# Mutating a nanobody against TnpV

The target was the TnpV protein from Negativicutes: MNSKTNIDVETKYFGGMASIRRQYLKEVKPELWKELVESGEAAAYLERFEEEYSEKFSRMENRMLEKEGILGHPAPGMDWYTWMTRCTQIHEQVREILSAEIQS

The starting binder was a nanobody (VHH): QVKLQQSGGGLVQPGGSLRLSCAASESISSAYMVGWYRQAPGNQRELVATINSDGYINYADSVKGRFTISRDNAKNTVYLQMNNLEPGDTAVYYCNLLLRSFVSGFSNYWGQGTQVTVSS

The site comprised helical target residues, including Met17, Phe57, Glu61, Trp80, Trp83, Met84 and His91, and a loop from Ile70 to Pro74. Numbering is sequential along each chain and follows no antibody scheme. Each round mutated the best binder so far, called the incumbent. All structures and outcomes were computed predictions, untested by experiment.

## Round 1

With L98S, predicted binding fell sharply. Binder Leu98 in CDR3 had rested against target Trp83 and Met84, whereas serine made no lasting contact, and binder Arg100 also left target Phe57. A small polar side chain was probably a poor match for this hydrophobic patch.

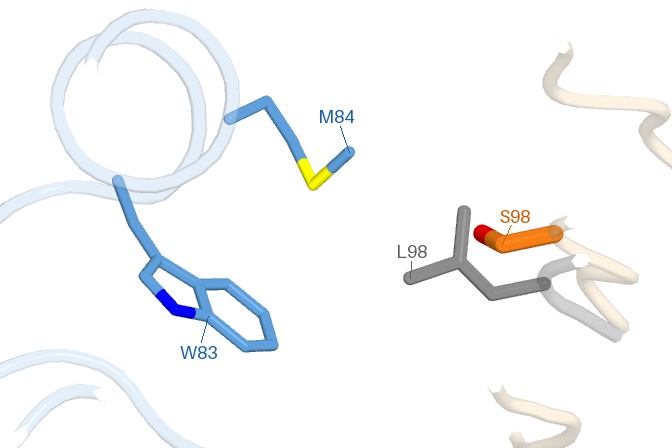
L98S is shown beside target Trp83 and Met84, with the old side chain gray, the new one orange and target residues blue. Throughout, dashed lines are the polar contacts of just the one model drawn; the discussion ignores those that don't recur across predictions.

## Round 2

The G105T variant, modelled with the target, appeared to be a far weaker binder. Gly105 in CDR3 had only grazed target His91, yet threonine left the complex without a reliable arrangement. The loop may have needed glycine's small size or backbone freedom.

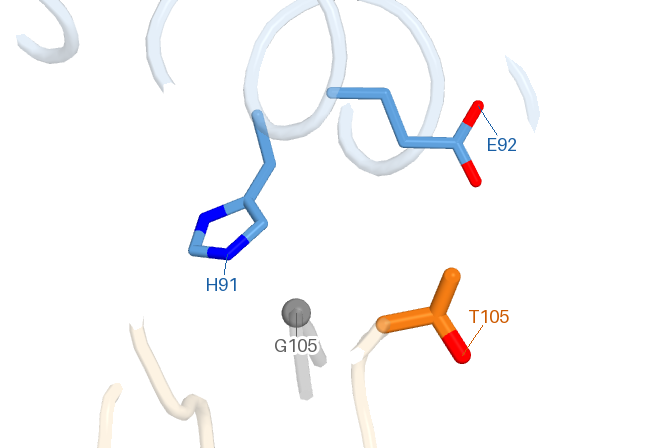
G105T is shown with target His91 and Glu92.

## Round 3

Introduced into CDR3, F102P+F106E severely compromised predicted affinity, and the binder could not be placed with confidence. Phe102 had nestled among target Met17, Ile20, Phe57, Arg95, Leu98 and Ile102, while Phe106 had covered target Met84 and Cys87. Proline restricts the backbone and glutamate is costly to bury, so either could have been responsible.

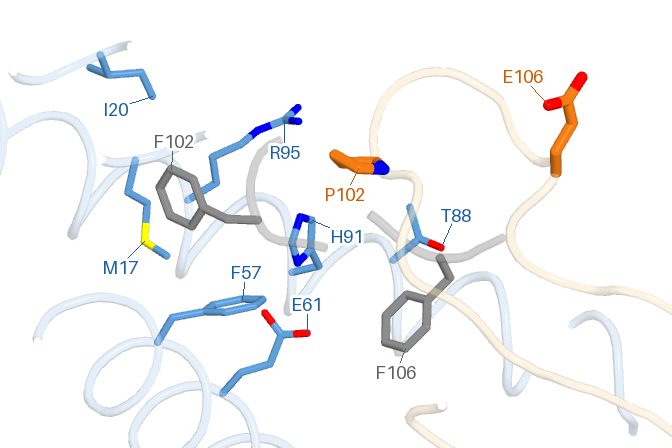
F102P+F106E is laid onto the earlier pose, near target Met17, Phe57, Glu61 and His91.

## Round 4

F102I+G105A was predicted to impair binding greatly. No dependable pose emerged. Isoleucine kept position 102 hydrophobic but lacked the flat ring, and alanine removed the glycine near target His91. Their effects could not be separated.

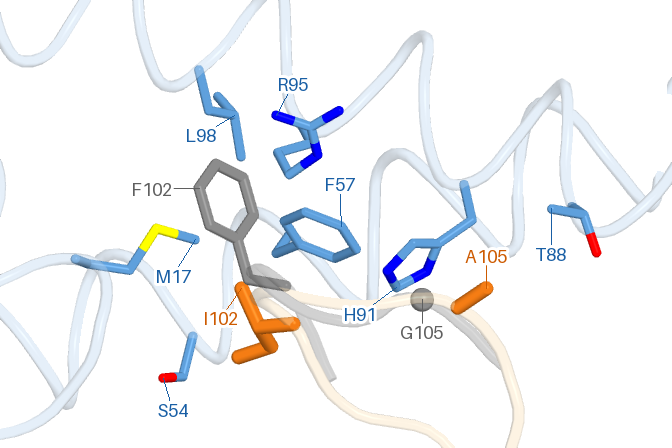
F102I+G105A is shown with target Met17, Phe57, His91 and Arg95.

## Round 5

When the binder took on F106Y, the result was an improvement in predicted binding. Tyrosine kept phenylalanine's contacts with target Met84 and Cys87, extended to Thr88 and His91, and hydrogen-bonded to Glu61. A ring tipped with a hydroxyl apparently suited a hydrophobic surface with an acidic residue at its edge. This variant became the incumbent.

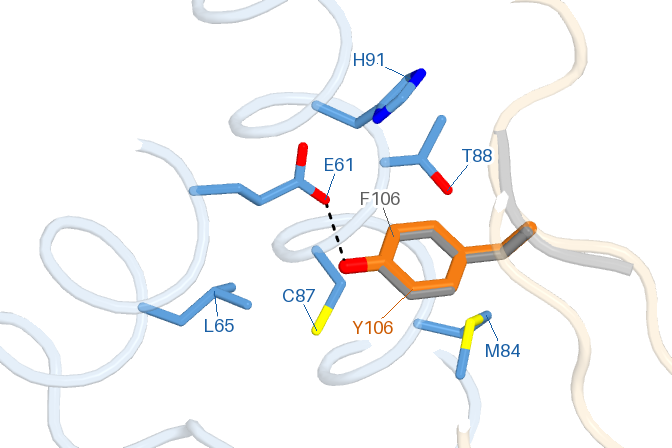
F106Y is shown with target Glu61, Met84, Cys87, Thr88 and His91.

## Round 6

With S101T, predicted binding stayed about level. This CDR3 residue hydrogen-bonded to target His91 through its backbone, which threonine could do equally well. Binder Tyr106 lost its contact with His91 at no evident cost. The incumbent was retained.

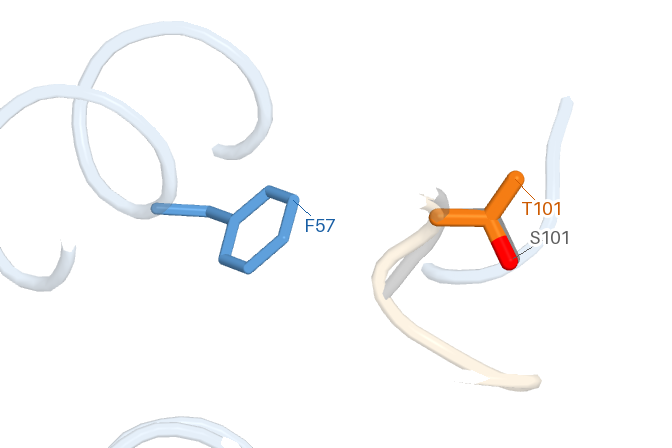
S101T is shown with target Phe57.

## Round 7

The modelled F102Y+Y106Q variant seemed a much weaker binder, with no credible pose. It added a hydroxyl within the largely nonpolar pocket around target Met17 and Phe57, and removed the ring lying on target Met84 and Cys87. Either change might have been damaging.

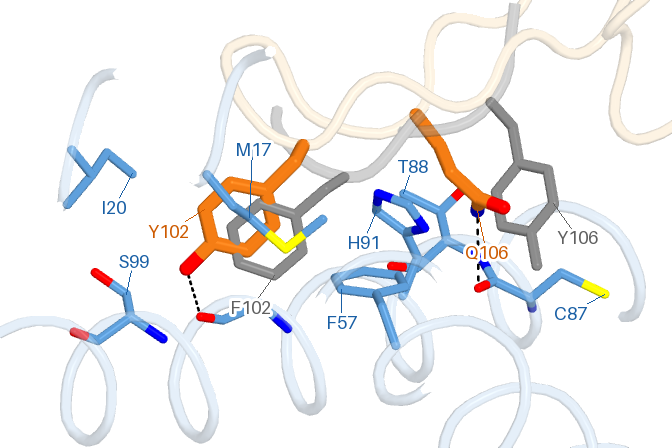
F102Y+Y106Q is shown with target Met17, Phe57, Cys87 and His91.

## Round 8

Introduced together into CDR3, L98V+N108D improved predicted affinity. Valine met target Met84, as leucine had in the incumbent, and aspartate lay against target Trp80, as asparagine had. Meanwhile, binder Tyr32 in CDR1 gained contact with target Leu65 and Gly72, including a hydrogen bond to the Gly72 backbone. The binder may have settled closer to the target loop, but neither mutation could be credited alone. Both joined F106Y in the incumbent.

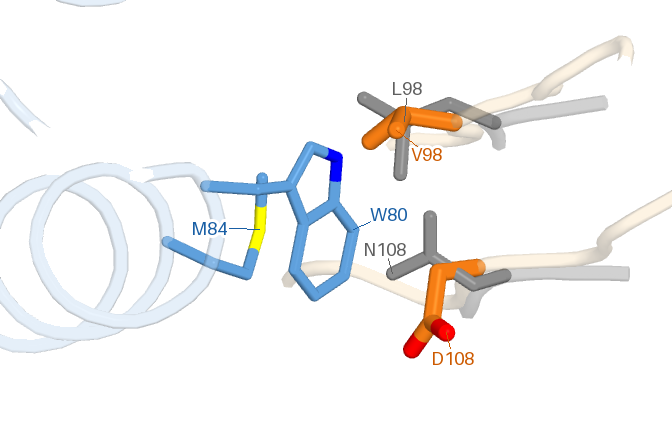
L98V+N108D is shown with target Trp80 and Met84.

## Round 9

G105K was predicted to impair binding severely. Like glycine, lysine only brushed target His91. Despite new contacts from binder Tyr32 and Asn52, binder Arg100 lost target Phe57, and binder Phe102 lost target Leu98 and Ile102. As with threonine, a side chain here probably disturbed the shape of CDR3.

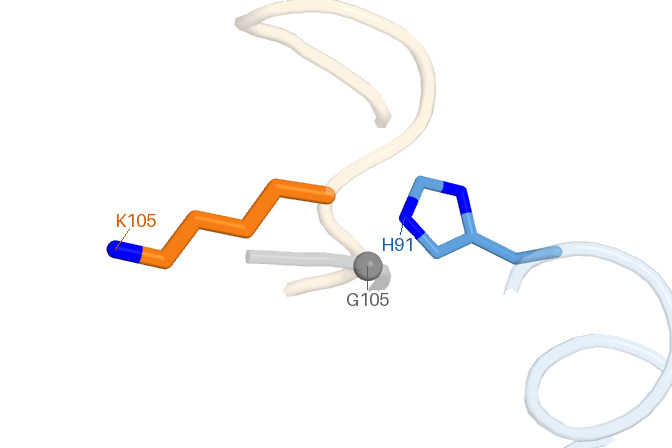
G105K is shown with target His91.

## Round 10

Giving the binder Y106V resulted in a predicted loss of binding. Valine touched target His91 but gave up the Glu61 hydrogen bond and the packing on Met84, Cys87 and Thr88. It was presumably too short to span this surface, and a new hydrogen bond from binder Asp54 to target Asn62 did not compensate.

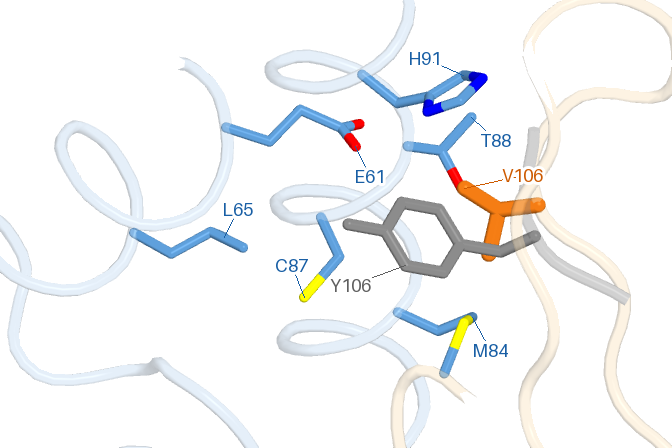
Y106V is shown with target Glu61, Met84, Cys87, Thr88 and His91.

## Round 11

With T50Q+V103T, predicted binding went down. In CDR2, glutamine reached further than threonine, hydrogen-bonding to the target Gly72 backbone and meeting His73. In CDR3, Thr103 kept valine's backbone hydrogen bond to target Arg95 but lost its contact with Gly16. Binder Leu47, Asn58 and Phe102 also shed contacts. The lost packing may have outweighed the added bond, though neither mutation was tested separately.

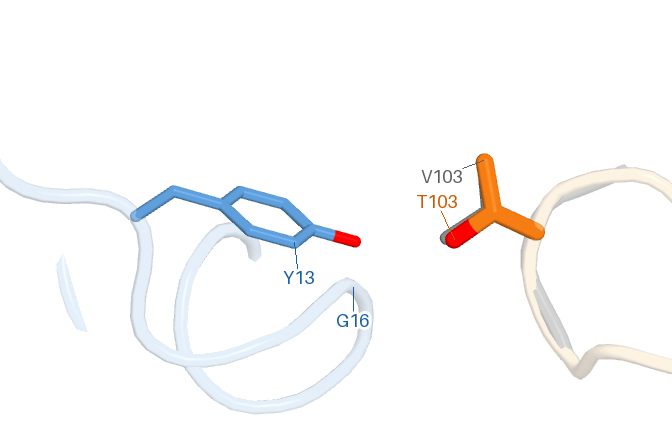
V103T is shown with target Tyr13 and Gly16.

## Round 12

In the modelled complex, the Y32M+F102L variant appeared to be a weaker binder. Of tyrosine's target partners Leu65, Gly72 and Trp83, methionine retained only Gly72, without the hydrogen bond. Leucine at 102 touched target Ser54 and Phe57 and hydrogen-bonded through its backbone to His91 and Arg95, but abandoned Met17, Ile20, Leu98 and Ile102. Both replacements seemed to cover less surface than the rings had.

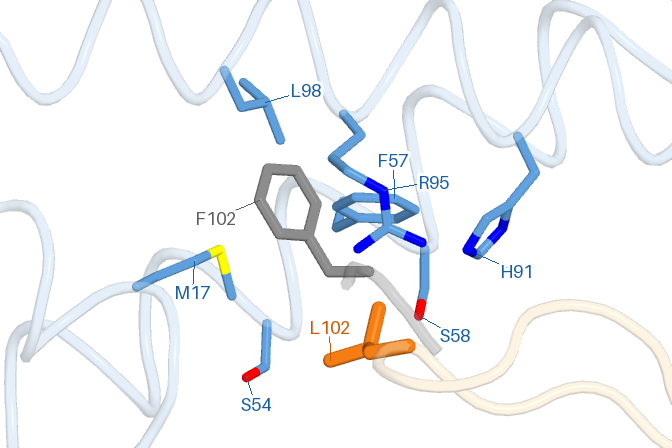
F102L is shown with target Met17, Ser54, Phe57, His91 and Arg95.

## Round 13

Y106R gave a greatly compromised predicted affinity and no trustworthy pose. Arginine might in principle have paired with target Glu61, but its flexible, charged side chain was probably no substitute for a ring over target Met84 and Cys87.

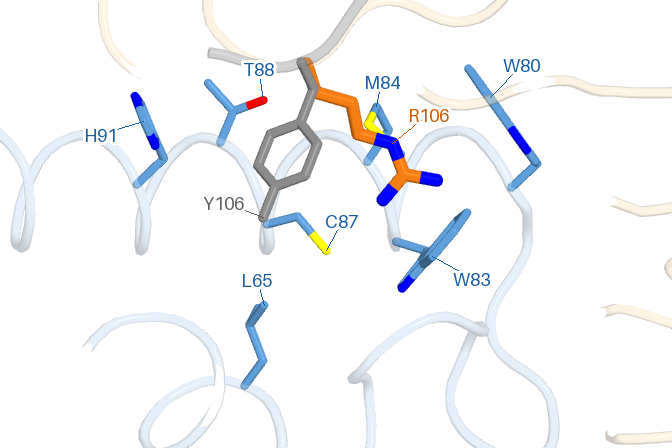
Y106R is laid onto the earlier pose, near target Met84, Cys87, Thr88 and His91.

## Round 14

F102R was expected to weaken binding drastically. The model found no convincing placement for the binder. In phenylalanine's position, arginine would have carried a positive charge into a mostly hydrophobic pocket bordered by target Arg95, where both burial and repulsion could have counted against it.

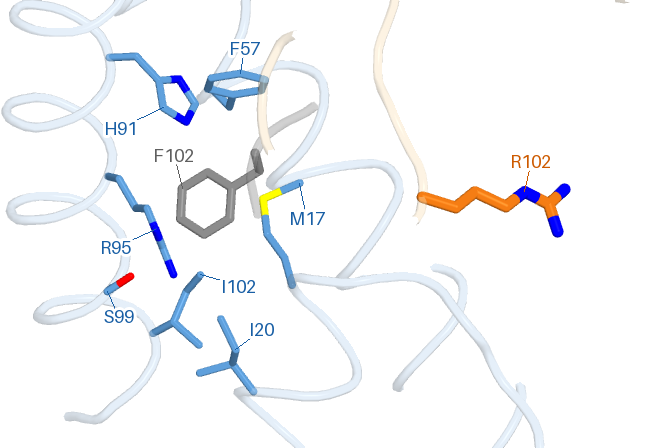
F102R is laid onto the earlier pose, near target Met17, Ile20, Phe57 and Arg95.

## Round 15

When the binder took on Y32S+M33K, the predicted result was a large loss of binding, with no settled pose. Both CDR1 residues had leaned on target Trp83, and Tyr32 also on target Leu65 and Gly72. Shrinking one and charging the other plausibly stripped this patch of its nonpolar partners.

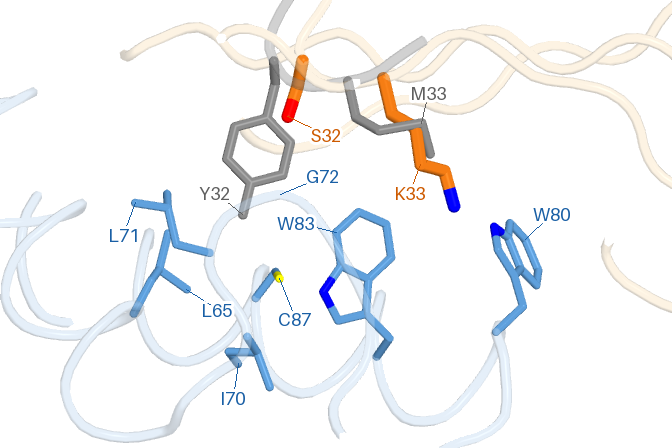
Y32S+M33K is shown with target Leu65, Gly72, Trp80 and Trp83.

## Round 16

With N58T, predicted binding was essentially unchanged. Threonine lay against target His73 just as asparagine had, suggesting that this CDR2 position accepted either small polar residue. Added contacts from binder Tyr32 and Asn52 brought no clear benefit, and the incumbent stood.

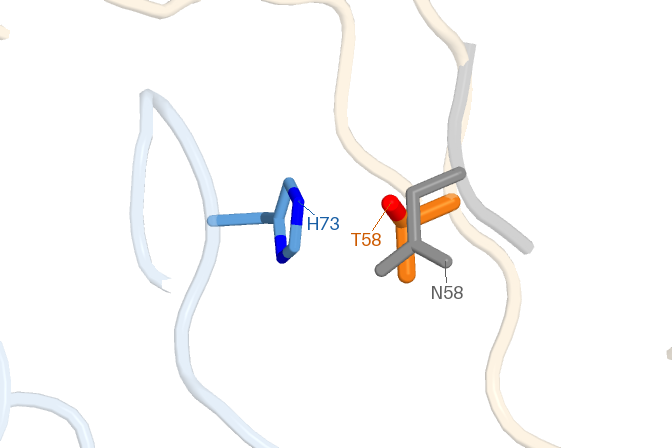
N58T is shown with target His73.

## Round 17

The Y32F+Y106H variant was modelled as a far weaker binder. Its pose shifted, with Phe32 lying on target Met84 instead of tyrosine's partners Leu65, Gly72 and Trp83. His106 scarcely reached target Thr88, and the hydrogen bond to target Glu61 was gone. This round alone could not show which mutation drove the movement.

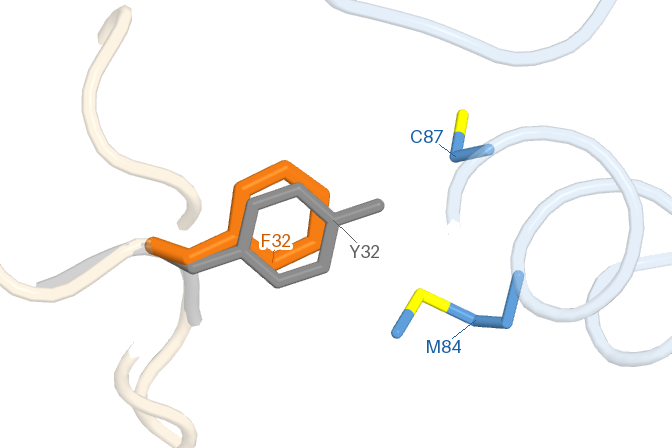
Y32F is shown with target Met84 and Cys87, the old binder laid onto the new pose.

## Round 18

Introduced into CDR3, R100L sharply reduced predicted affinity. Arginine had formed a salt bridge with target Glu61, hydrogen-bonded to Asn62 and packed against Phe57. Leucine touched only target His91, and the binder moved, pulling its Tyr32 away from target Leu65 and Gly72. Arginine's polar interactions had probably helped fix the binder's orientation.

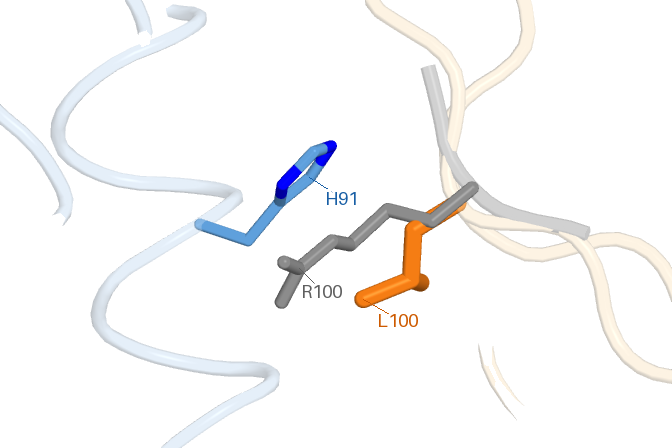
R100L is shown with target His91, the old binder laid onto the new pose.

## Round 19

Y32F was predicted to improve binding. Phenylalanine gave up the hydrogen bond to the target Gly72 backbone but kept contact with Leu65, Gly72 and Trp83 and added Leu71 and Cys87. Binder Asn52 gained a hydrogen bond to the target Leu71 backbone, and binder Val98 reached target Trp83. The ring apparently fitted this nonpolar patch better without its hydroxyl, which pointed to Y106H, alone or in combination, as the source of the loss in round 17. This variant became the incumbent.

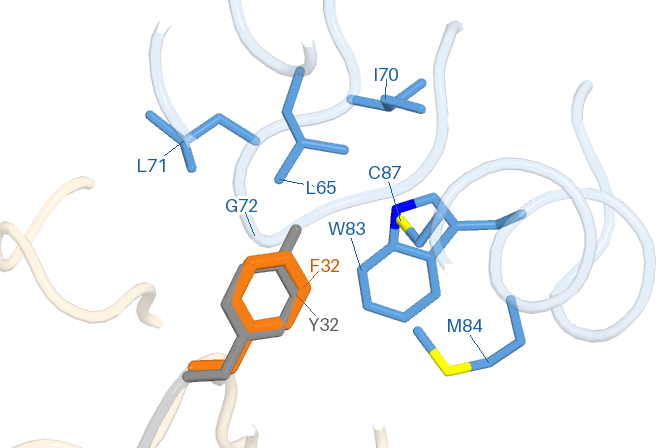
Y32F is shown with target Leu65, Leu71, Gly72, Trp83 and Cys87.

## The resulting design

The best design carried Y32F+L98V+F106Y+N108D. It had a confidently modelled interface and was predicted to bind far better than the starting nanobody.

Its sequence was: QVKLQQSGGGLVQPGGSLRLSCAASESISSAFMVGWYRQAPGNQRELVATINSDGYINYADSVKGRFTISRDNAKNTVYLQMNNLEPGDTAVYYCNLVLRSFVSGYSDYWGQGTQVTVSS

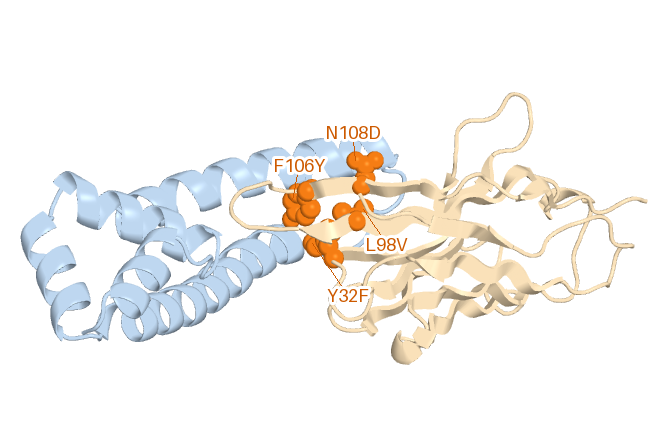
The final complex is shown with the target pale blue, the binder pale orange and the side chains that differ from the start as orange spheres.

## What the target wants from a binder

The predictions favored aromatic side chains at three binder positions: Phe102 in the pocket around target Met17, Ile20 and Phe57; Tyr106 across target Met84 and Cys87, hydrogen-bonded to Glu61; and Phe32 against target Leu65, Leu71 and Trp83. They also favored binder Arg100 for its salt bridge to target Glu61, glycine at 105, and a nonpolar residue at 98 beside target Met84. Binder Val98 and Asp108 were favored together but never tried apart, while binder positions 58 and 101 tolerated threonine.

The predictions argued against charge at binder positions 102 and 106, a short side chain at 106, serine at 98, and replacing Gly105 or Arg100. Every variant that altered Phe102 fared worse, although only arginine was tried there alone. Overall, the predictions favored well-fitted hydrophobic packing, with polar groups placed where the target offered them a partner.